The surface this binder covered lay on a fibronectin type-III domain-containing protein from the spider Araneus ventricosus. It combined a patch of beta strands with neighbouring loops, notably an aromatic-rich stretch at the end of the sequence shown. The binder was an 87-residue minibinder with three helices. All structures and binding outcomes described here came from computational prediction, not from measurement.

Target sequence: MELPTSLSKVSQKWDSFEIEWKGPEKGWLPTFYNVKVCSKQAASDCSDHSELRNQMNFVAGQLSEFTAYDVTVQAVLQPIDVITSAKTTVFTCWYILANDSHC

Starting binder sequence: DAYRRLRAGILNAITFYREELASGRHSPAERAELERNLRFYQAFLRFIDENPGAIRRALSRADNKELLRQLRRWARARGIPLGASDQ

Predicted structure:
Amino acid sequence: MELPTSLSKVSQKWDSFEIEWKGPEKGWLPTFYNVKVCSKQAASDCSDHSELRNQMNFVAGQLSEFTAYDVTVQAVLQPIDVITSAKTTVFTCWYILANDSHC
Amino acid sequence: DAYRRLRAGILNAITFYREELASGRHSPAERAELERNLRFYQAFLRFIDENPGAIRRALSRADNKELLRQLRRWARARGIPLGASDQ
């Protein structure tokens, strides 16, 4: 099973962002994905989003402004429980810049 | 304190963009956008540090569009480009 590829930011806002990834080009398709979103400003502030099926995007909402977040996407293949992951960092802008090019 | 929260947020932005640029993971186009944003927040930091009274007044009035107008005016007077949305 290949790693999730091309984990990238689709959009960035002041209280949310959307990421997307590509599934494997070859081999077995993952059964589901898990997404973990953690604040870099408060290391214990993490949210876990489990068993995402038939999707290769995720919208993280209700986030703090002006904050960098580490995002991990795990691909899980059951029943053998093979796990692979990819990681990226996304930033939420100041709410005043919500419709500005610097968001 | 609204001023201190704004300044901390601007520093978070600067740190993020610097780390992303240092990562080496980005295409030339992506790096250009990251650099544009880094320059914007660096200028923003200078602006609020040079004008603390005016910024505190703007924040107390919740007049955020005026604050951005003042930032752009301040940058123009100093020949500092603020990116694509700047005239």
């Amino acid at each position: 099973m290949e790693l999730p590829t091309s984990l990238s930011k689709v959009s960035q806002k002041w209280d949310s962002f959307e990421i997307e990834w590509k599934g494997p080009e070859k081999g077995w398709l993952p059964t589901f994905y898990n997404v973990k979103v953690c604040s870099k400003q408060a290391a214990s502030d993490c949210s876990d989003h489990s068993e995402l099926r038939n999707q290769m995007n995720f919208v993280a909402g209700q986030l703090s402004e002006f904050t960098a977040y580490d995002v991990t996407v795990q691909a899980v293949l059951q029943p053998i429980d093979v796990i692979t992951s990819a990681k990226t960092t996304v930033f939420t802008c100041w709410y005043i810049l919500a419709n500005d090019s610097h968001c | 304190d609204a001023y201190r929260r704004l300044r901390a947020g601007i520093l978070n932005a600067i740190t993020f963009y610097r780390e992303e640029l240092a990562s080496g993971r980005h295409s030339p186009a992506e790096r250009a956008e990251l650099e544009r944003n880094l320059r914007f927040y660096q200028a923003f930091l200078r602006f609020i540090d040079e004008n603390p009274g005016a910024i505190r007044r703007a924040l107390s009035r919740a007049d955020n569009k005026e604050l951005l107008r003042q930032l752009r005016r301040w940058a123009r007077a100093r020949g500092i480009p603020l990116g694509a949305s700047d005239q």

In the starting model, binder helix 1 lay against target Phe66 and the strand from Thr89 to Phe91, while helices 2 and 3 met the loop from Trp94 to His102. Each mutant was built on, and compared with, the best design so far, called the incumbent.

Binding was first examined for R72Y, and the prediction was a gain over the starting design. Binder Arg72, in helix 3, had formed a salt bridge with target Asp100. Tyrosine hydrogen-bonded to both Asp100 and His102 and also packed against His102. A ring with a polar tip apparently suited this spot better than a flexible positive charge, and this mutant became the incumbent.

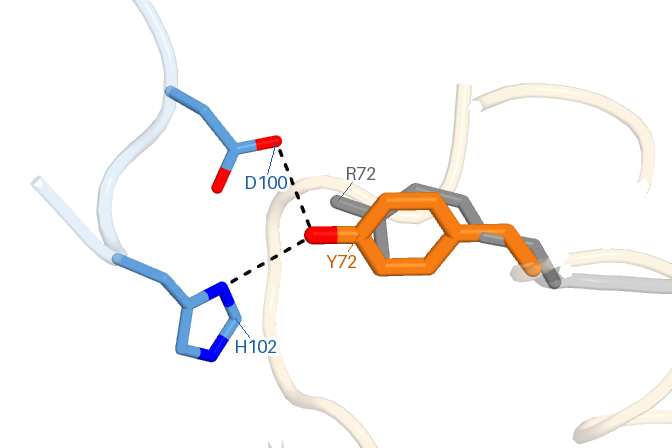
R72Y beside target Asp100 and His102, with the old side chain gray, the new one orange and target residues blue. Here and below, any dashes link polar atoms that lie close in one sampled model; only those that persist from model to model count as bonds in the text.

With N64D on the binder, predicted affinity about matched the incumbent's. Asn64, in helix 3, had hydrogen-bonded to target Tyr95 and rested against Ile96. The similarly shaped aspartate kept both interactions and also touched Trp94. The charge seemed tolerated but brought no clear benefit, so the incumbent stayed.

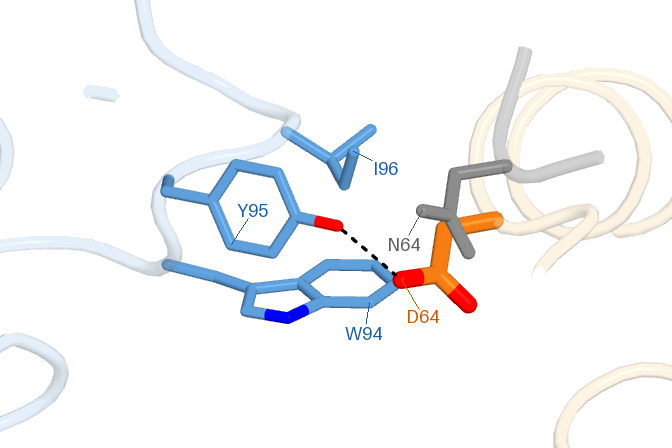
N64D with target Trp94, Tyr95 and Ile96.

A13I and R36E together were expected to lower affinity sharply. Binder Ala13, in helix 1, had sat against target Phe91, and Arg36, in helix 2, had hydrogen-bonded to His102 and the backbone of Ser101. The mutant could not be placed reliably on the target. Crowding at position 13 or the charge reversal at 36 could have been responsible, and the pair was dropped.

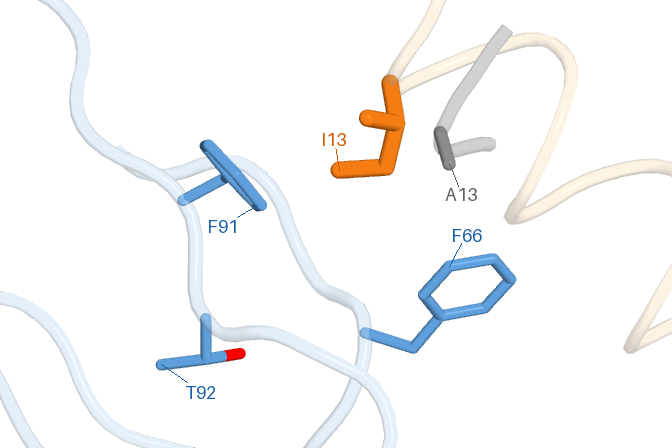
A13I near target Phe66, Phe91 and Thr92.

What A13L alone did to predicted binding was weaken it greatly. Again no dependable binding arrangement emerged. Since both larger hydrophobic residues had met this fate, the binder's helix probably approached target Phe91 too closely to admit much more than alanine's methyl group. Ala13 was retained.

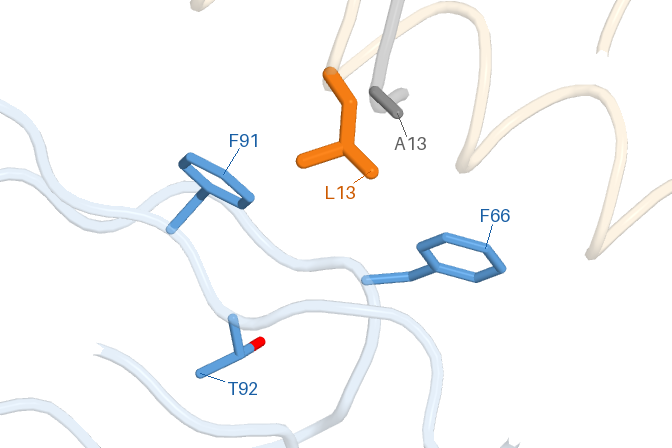
A13L near target Phe66, Phe91 and Thr92.

For F16L, the computed verdict was a large loss. Binder Phe16, in helix 1, had spread across target Ala68, Thr89, Val90 and Phe91, whereas leucine reached only Ala68 and Phe91. Binder Asn12, Arg36 and Asn37 also lost contacts. Hydrophobicity alone seemed insufficient where a broad, flat ring had covered the strands, so phenylalanine stayed.

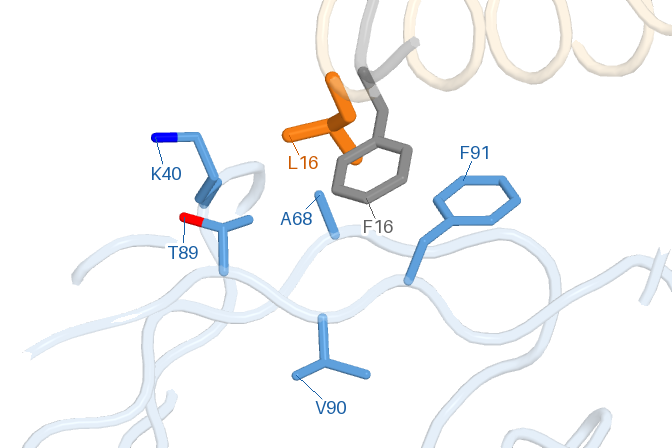
F16L with target Lys40, Ala68, Thr89, Val90 and Phe91.

When Y72H was examined, the result was a predicted loss relative to the incumbent. Histidine held no lasting contact with the target, giving up tyrosine's hydrogen bonds to Asp100 and His102. Although also aromatic and polar, it was probably too short to span the gap. The binder kept Tyr72.

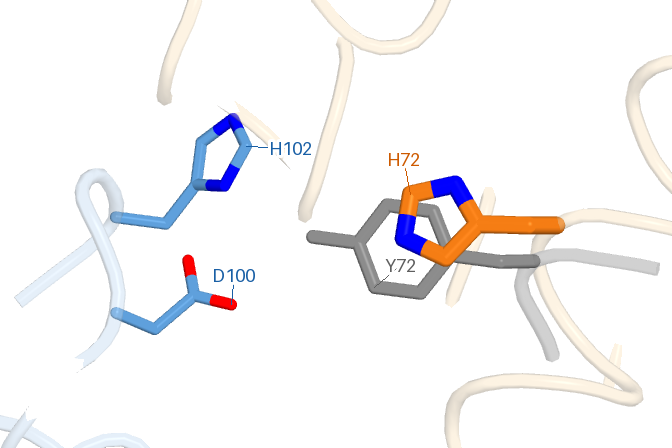
Y72H with target Asp100 and His102.

With N12M, F16H and N64V on the binder, modelled affinity decreased. In helix 1, Met12 packed against target Gln41 and Phe66 but lacked asparagine's hydrogen bond to the Phe66 backbone, and His16 stayed on the strand but missed Ala68. Val64 touched Ile96 without bonding to Tyr95. Elsewhere, binder Glu19 gained a salt bridge to target Lys40, and binder Leu59 met Trp94. The lost hydrogen bonds may have outweighed these additions, though no single mutation could be blamed. None was kept.

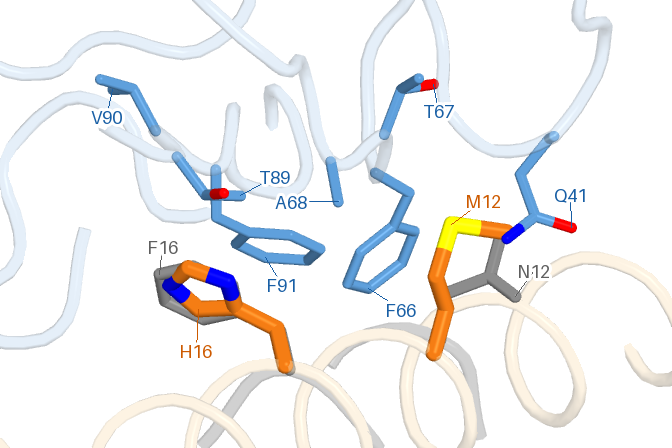
F16H and N12M with target Gln41, Phe66, Thr67, Ala68, Thr89, Val90 and Phe91.

F44Y was expected to lower affinity for the target. Either ring at this helix 2 position packed against target Trp94. Binder Ile10, Tyr41 and Asn64 picked up contacts, while Tyr41 lost its hydrogen bond to the target's His102 backbone. The added hydroxyl found no partner on the target and may have been costly to bury. Phe44 remained.

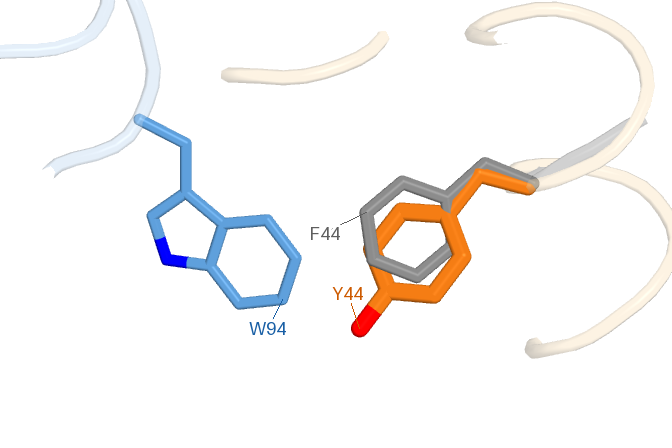
F44Y against target Trp94.

What F16Y did to modelled binding was leave it about as it was. Tyrosine preserved the packing on target Ala68, Thr89, Val90 and Phe91 and added a hydrogen bond to the Thr89 backbone. Set beside the leucine result, this suggested that the large ring mattered and the hydroxyl was optional. The incumbent was unchanged.

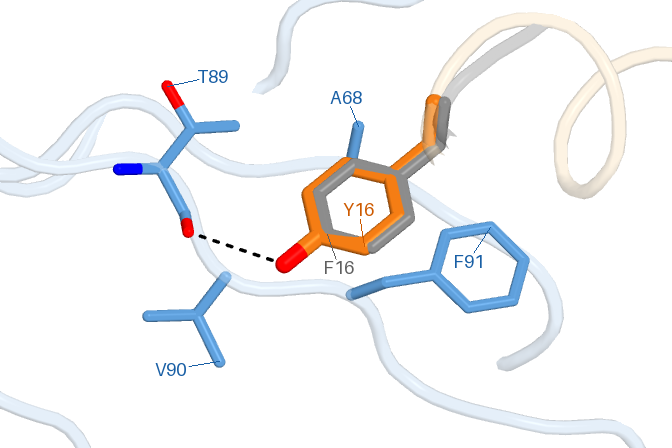
F16Y with target Ala68, Thr89, Val90 and Phe91.

For Y17F, the predicted verdict was a loss. Binder Tyr17, in helix 1, had only grazed target Gln12 and Phe91, and phenylalanine made no persistent contact, although binder Leu67 gained one with Trp94. Such marginal changes did not readily explain the outcome. Tyr17 was kept.

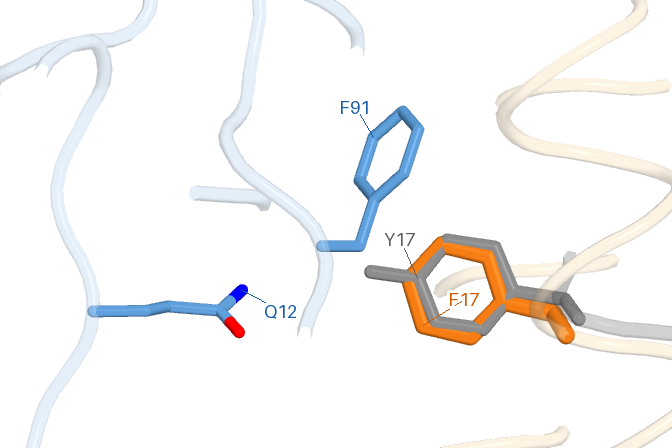
Y17F near target Gln12 and Phe91.

Binding was next examined for N12D, and the prediction was a severe loss. Binder Asn12 had rested on target Gln41 and hydrogen-bonded to the Phe66 backbone, but the mutant had no credible placement. Aspartate cannot donate a hydrogen bond as an amide can. Because the earlier mutant containing Met12 had still docked without that bond, the negative charge probably added its own penalty. Asn12 stayed.

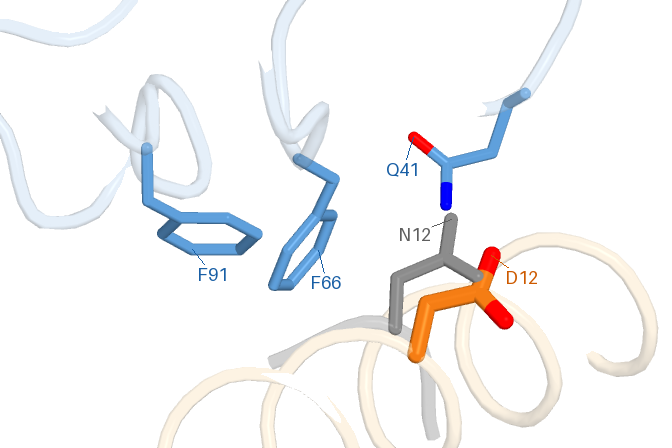
N12D laid onto the earlier design's pose, with target Gln41, Phe66 and Phe91.

With A58P and N64D on the binder, predicted affinity increased. Neither alanine nor proline at loop position 58 held a target contact. Asp64 kept the hydrogen bond to target Tyr95 and packed along Trp94, Tyr95 and Ile96. Binder Arg61 and Lys65 now met Tyr95 and Ile96 respectively, while Tyr41 lost its bond to the His102 backbone. Since N64D alone had been neutral, the gain seemed to need the proline, which perhaps stiffened the loop leading into helix 3. Both mutations entered the incumbent.

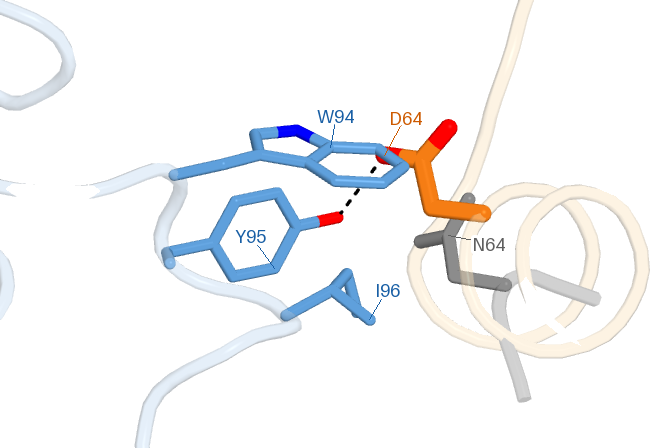
N64D, from the mutant also carrying A58P, with target Trp94, Tyr95 and Ile96.

R61K was expected to leave affinity essentially intact. Lysine at this helix 3 position leaned on target Tyr95 as arginine had, though binder Phe16 slipped off Ala68. Either long, positively charged side chain appeared adequate, and Arg61 was retained.

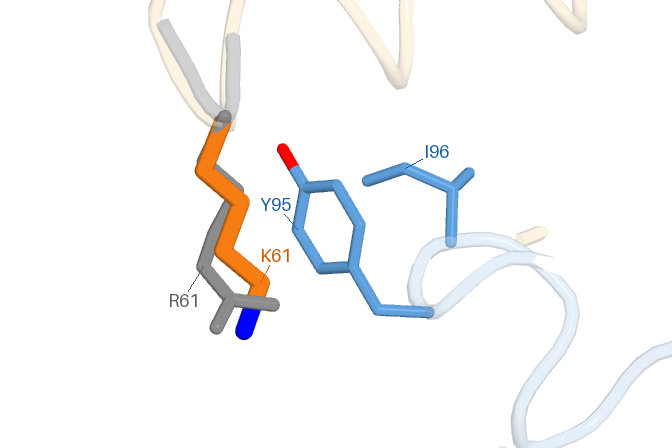
R61K with target Tyr95 and Ile96.

What F40L and Y41V did to computed binding was weaken it drastically. In helix 2, Phe40 had packed on target Leu97 and His102, and Tyr41 on Leu97. The binder now shifted, placing Leu40 on Trp94 and Val41 on Phe66. Binder Leu6 lost Trp94, and Asn12 exchanged its usual partners for Ala68. The smaller side chains probably could not hold the target loop in register, but their separate effects were unknown. Both rings stayed.

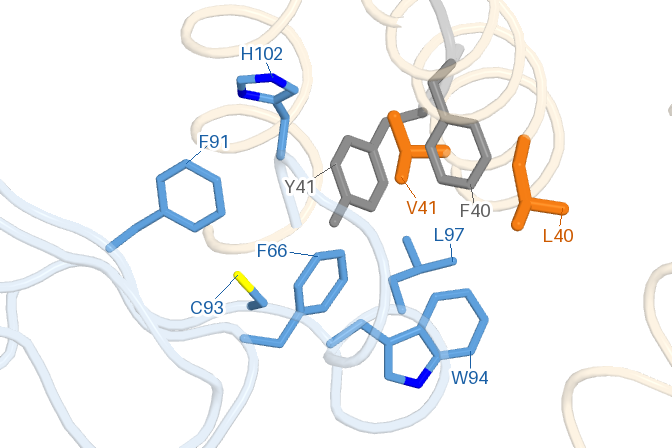
Y41V and F40L with target Phe66, Phe91, Cys93, Trp94, Leu97 and His102.

For I55V, L59P and L71V together, the computed verdict was a gain. Positions 55 and 59 lay in a binder loop and 71 in helix 3, and none held a target contact before or after. Binder Leu67 gained packing on target Trp94, while Arg61 left Tyr95. The benefit was presumably indirect, through loop shape or internal packing, and could not be assigned to one mutation. All three were carried forward.

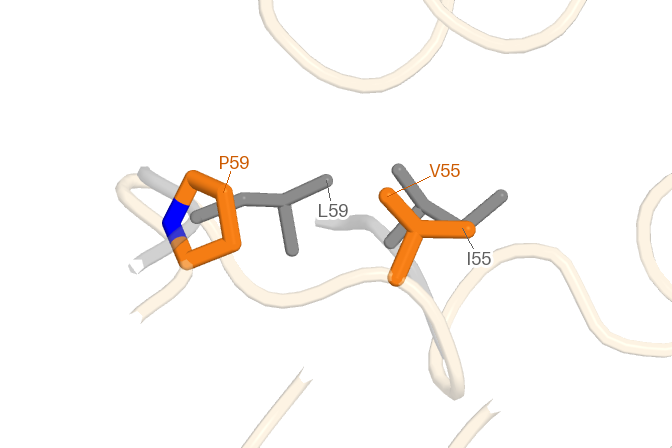
I55V and L59P, with no target residue close enough to be drawn.

When L68V was examined, the result was predicted parity with the incumbent. Leu68, in helix 3, had touched target Trp94, Ile96 and Leu97, and the shorter valine gave up only Ile96. Binder Tyr41 left Phe66 but regained its bond to the His102 backbone, and Arg61 returned to Tyr95. A smaller hydrophobic residue seemed sufficient, but Leu68 remained in the incumbent.

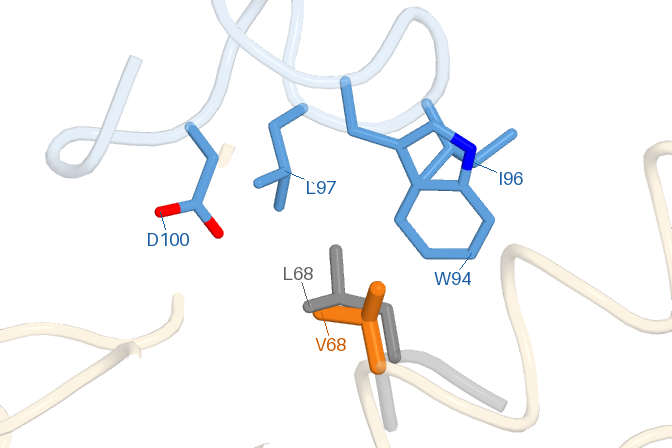
L68V with target Trp94, Ile96, Leu97 and Asp100.

With E19I, L68D and D86E on the binder, expected affinity fell steeply. Glu19, in helix 1, had brushed target Lys40, and Asp86, in a loop, had rested on Ser101. The mutant settled into no trustworthy arrangement. Putting a charge against Trp94, Ile96 and Leu97 at position 68 was the likeliest cause, although that mutation was not tested alone. The set was discarded.

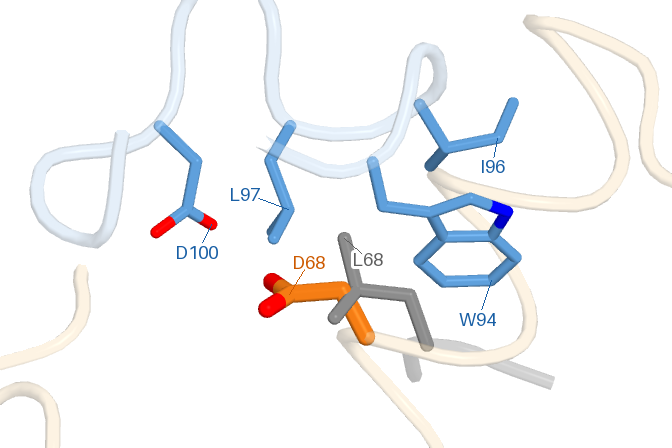
L68D laid onto the earlier design's pose, with target Trp94, Ile96, Leu97 and Asp100.

L67F and L82I were expected to lower affinity substantially. Phe67, in helix 3, still packed on target Trp94, but its neighbours Asp64 and Lys65 lost contacts with Trp94 and Ile96. Loop residue Leu82 had bonded through its backbone to target His102, which Ile82 scarcely reached. Extra bulk at 67 or branching near the backbone at 82 may have disturbed the fit. Neither was adopted.

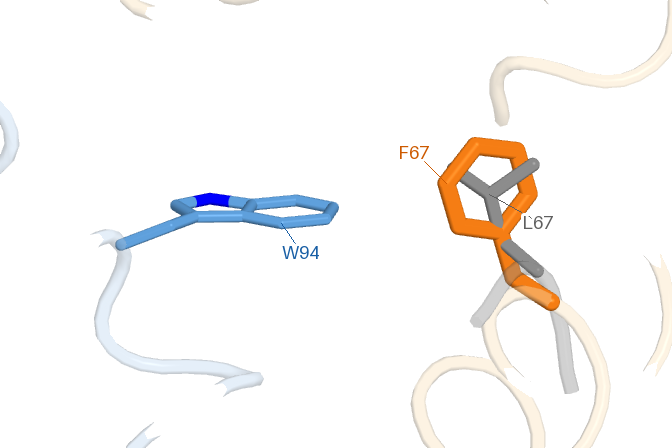
L67F against target Trp94.

The best design overall therefore carried I55V, A58P, L59P, N64D, L71V and R72Y. It had a confidently modelled interface and was predicted to bind far better than the start.

Final binder sequence: DAYRRLRAGILNAITFYREELASGRHSPAERAELERNLRFYQAFLRFIDENPGAVRRPPSRADDKELLRQVYRWARARGIPLGASDQ

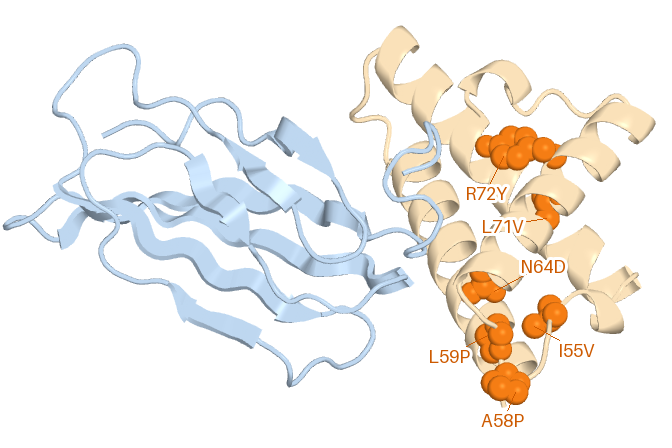
The whole final complex, with the target pale blue, the binder pale orange and side chains that differ from the start as orange spheres.

On the target's strands, the predictions favored a large aromatic ring at binder position 16, a small alanine at 13 against Phe91, and a neutral amide at 12 for the Phe66 backbone. Around target Trp94, Ile96 and Leu97, they favored hydrophobic cover from binder Phe40, Tyr41, Phe44, Leu67 and leucine or valine at 68. At the polar edges, they favored aspartate or asparagine at 64 for target Tyr95, and tyrosine at 72 to reach Asp100 and His102. Prolines at 58 and 59, away from the interface, belonged to favored combinations.

The predictions argued against bulk at 13, negative charge at 12 and probably at 68, smaller side chains at 16, 72 or the 40 and 41 pair, adding a hydroxyl at 44 or removing one at 17, and combining Phe67 with Ile82.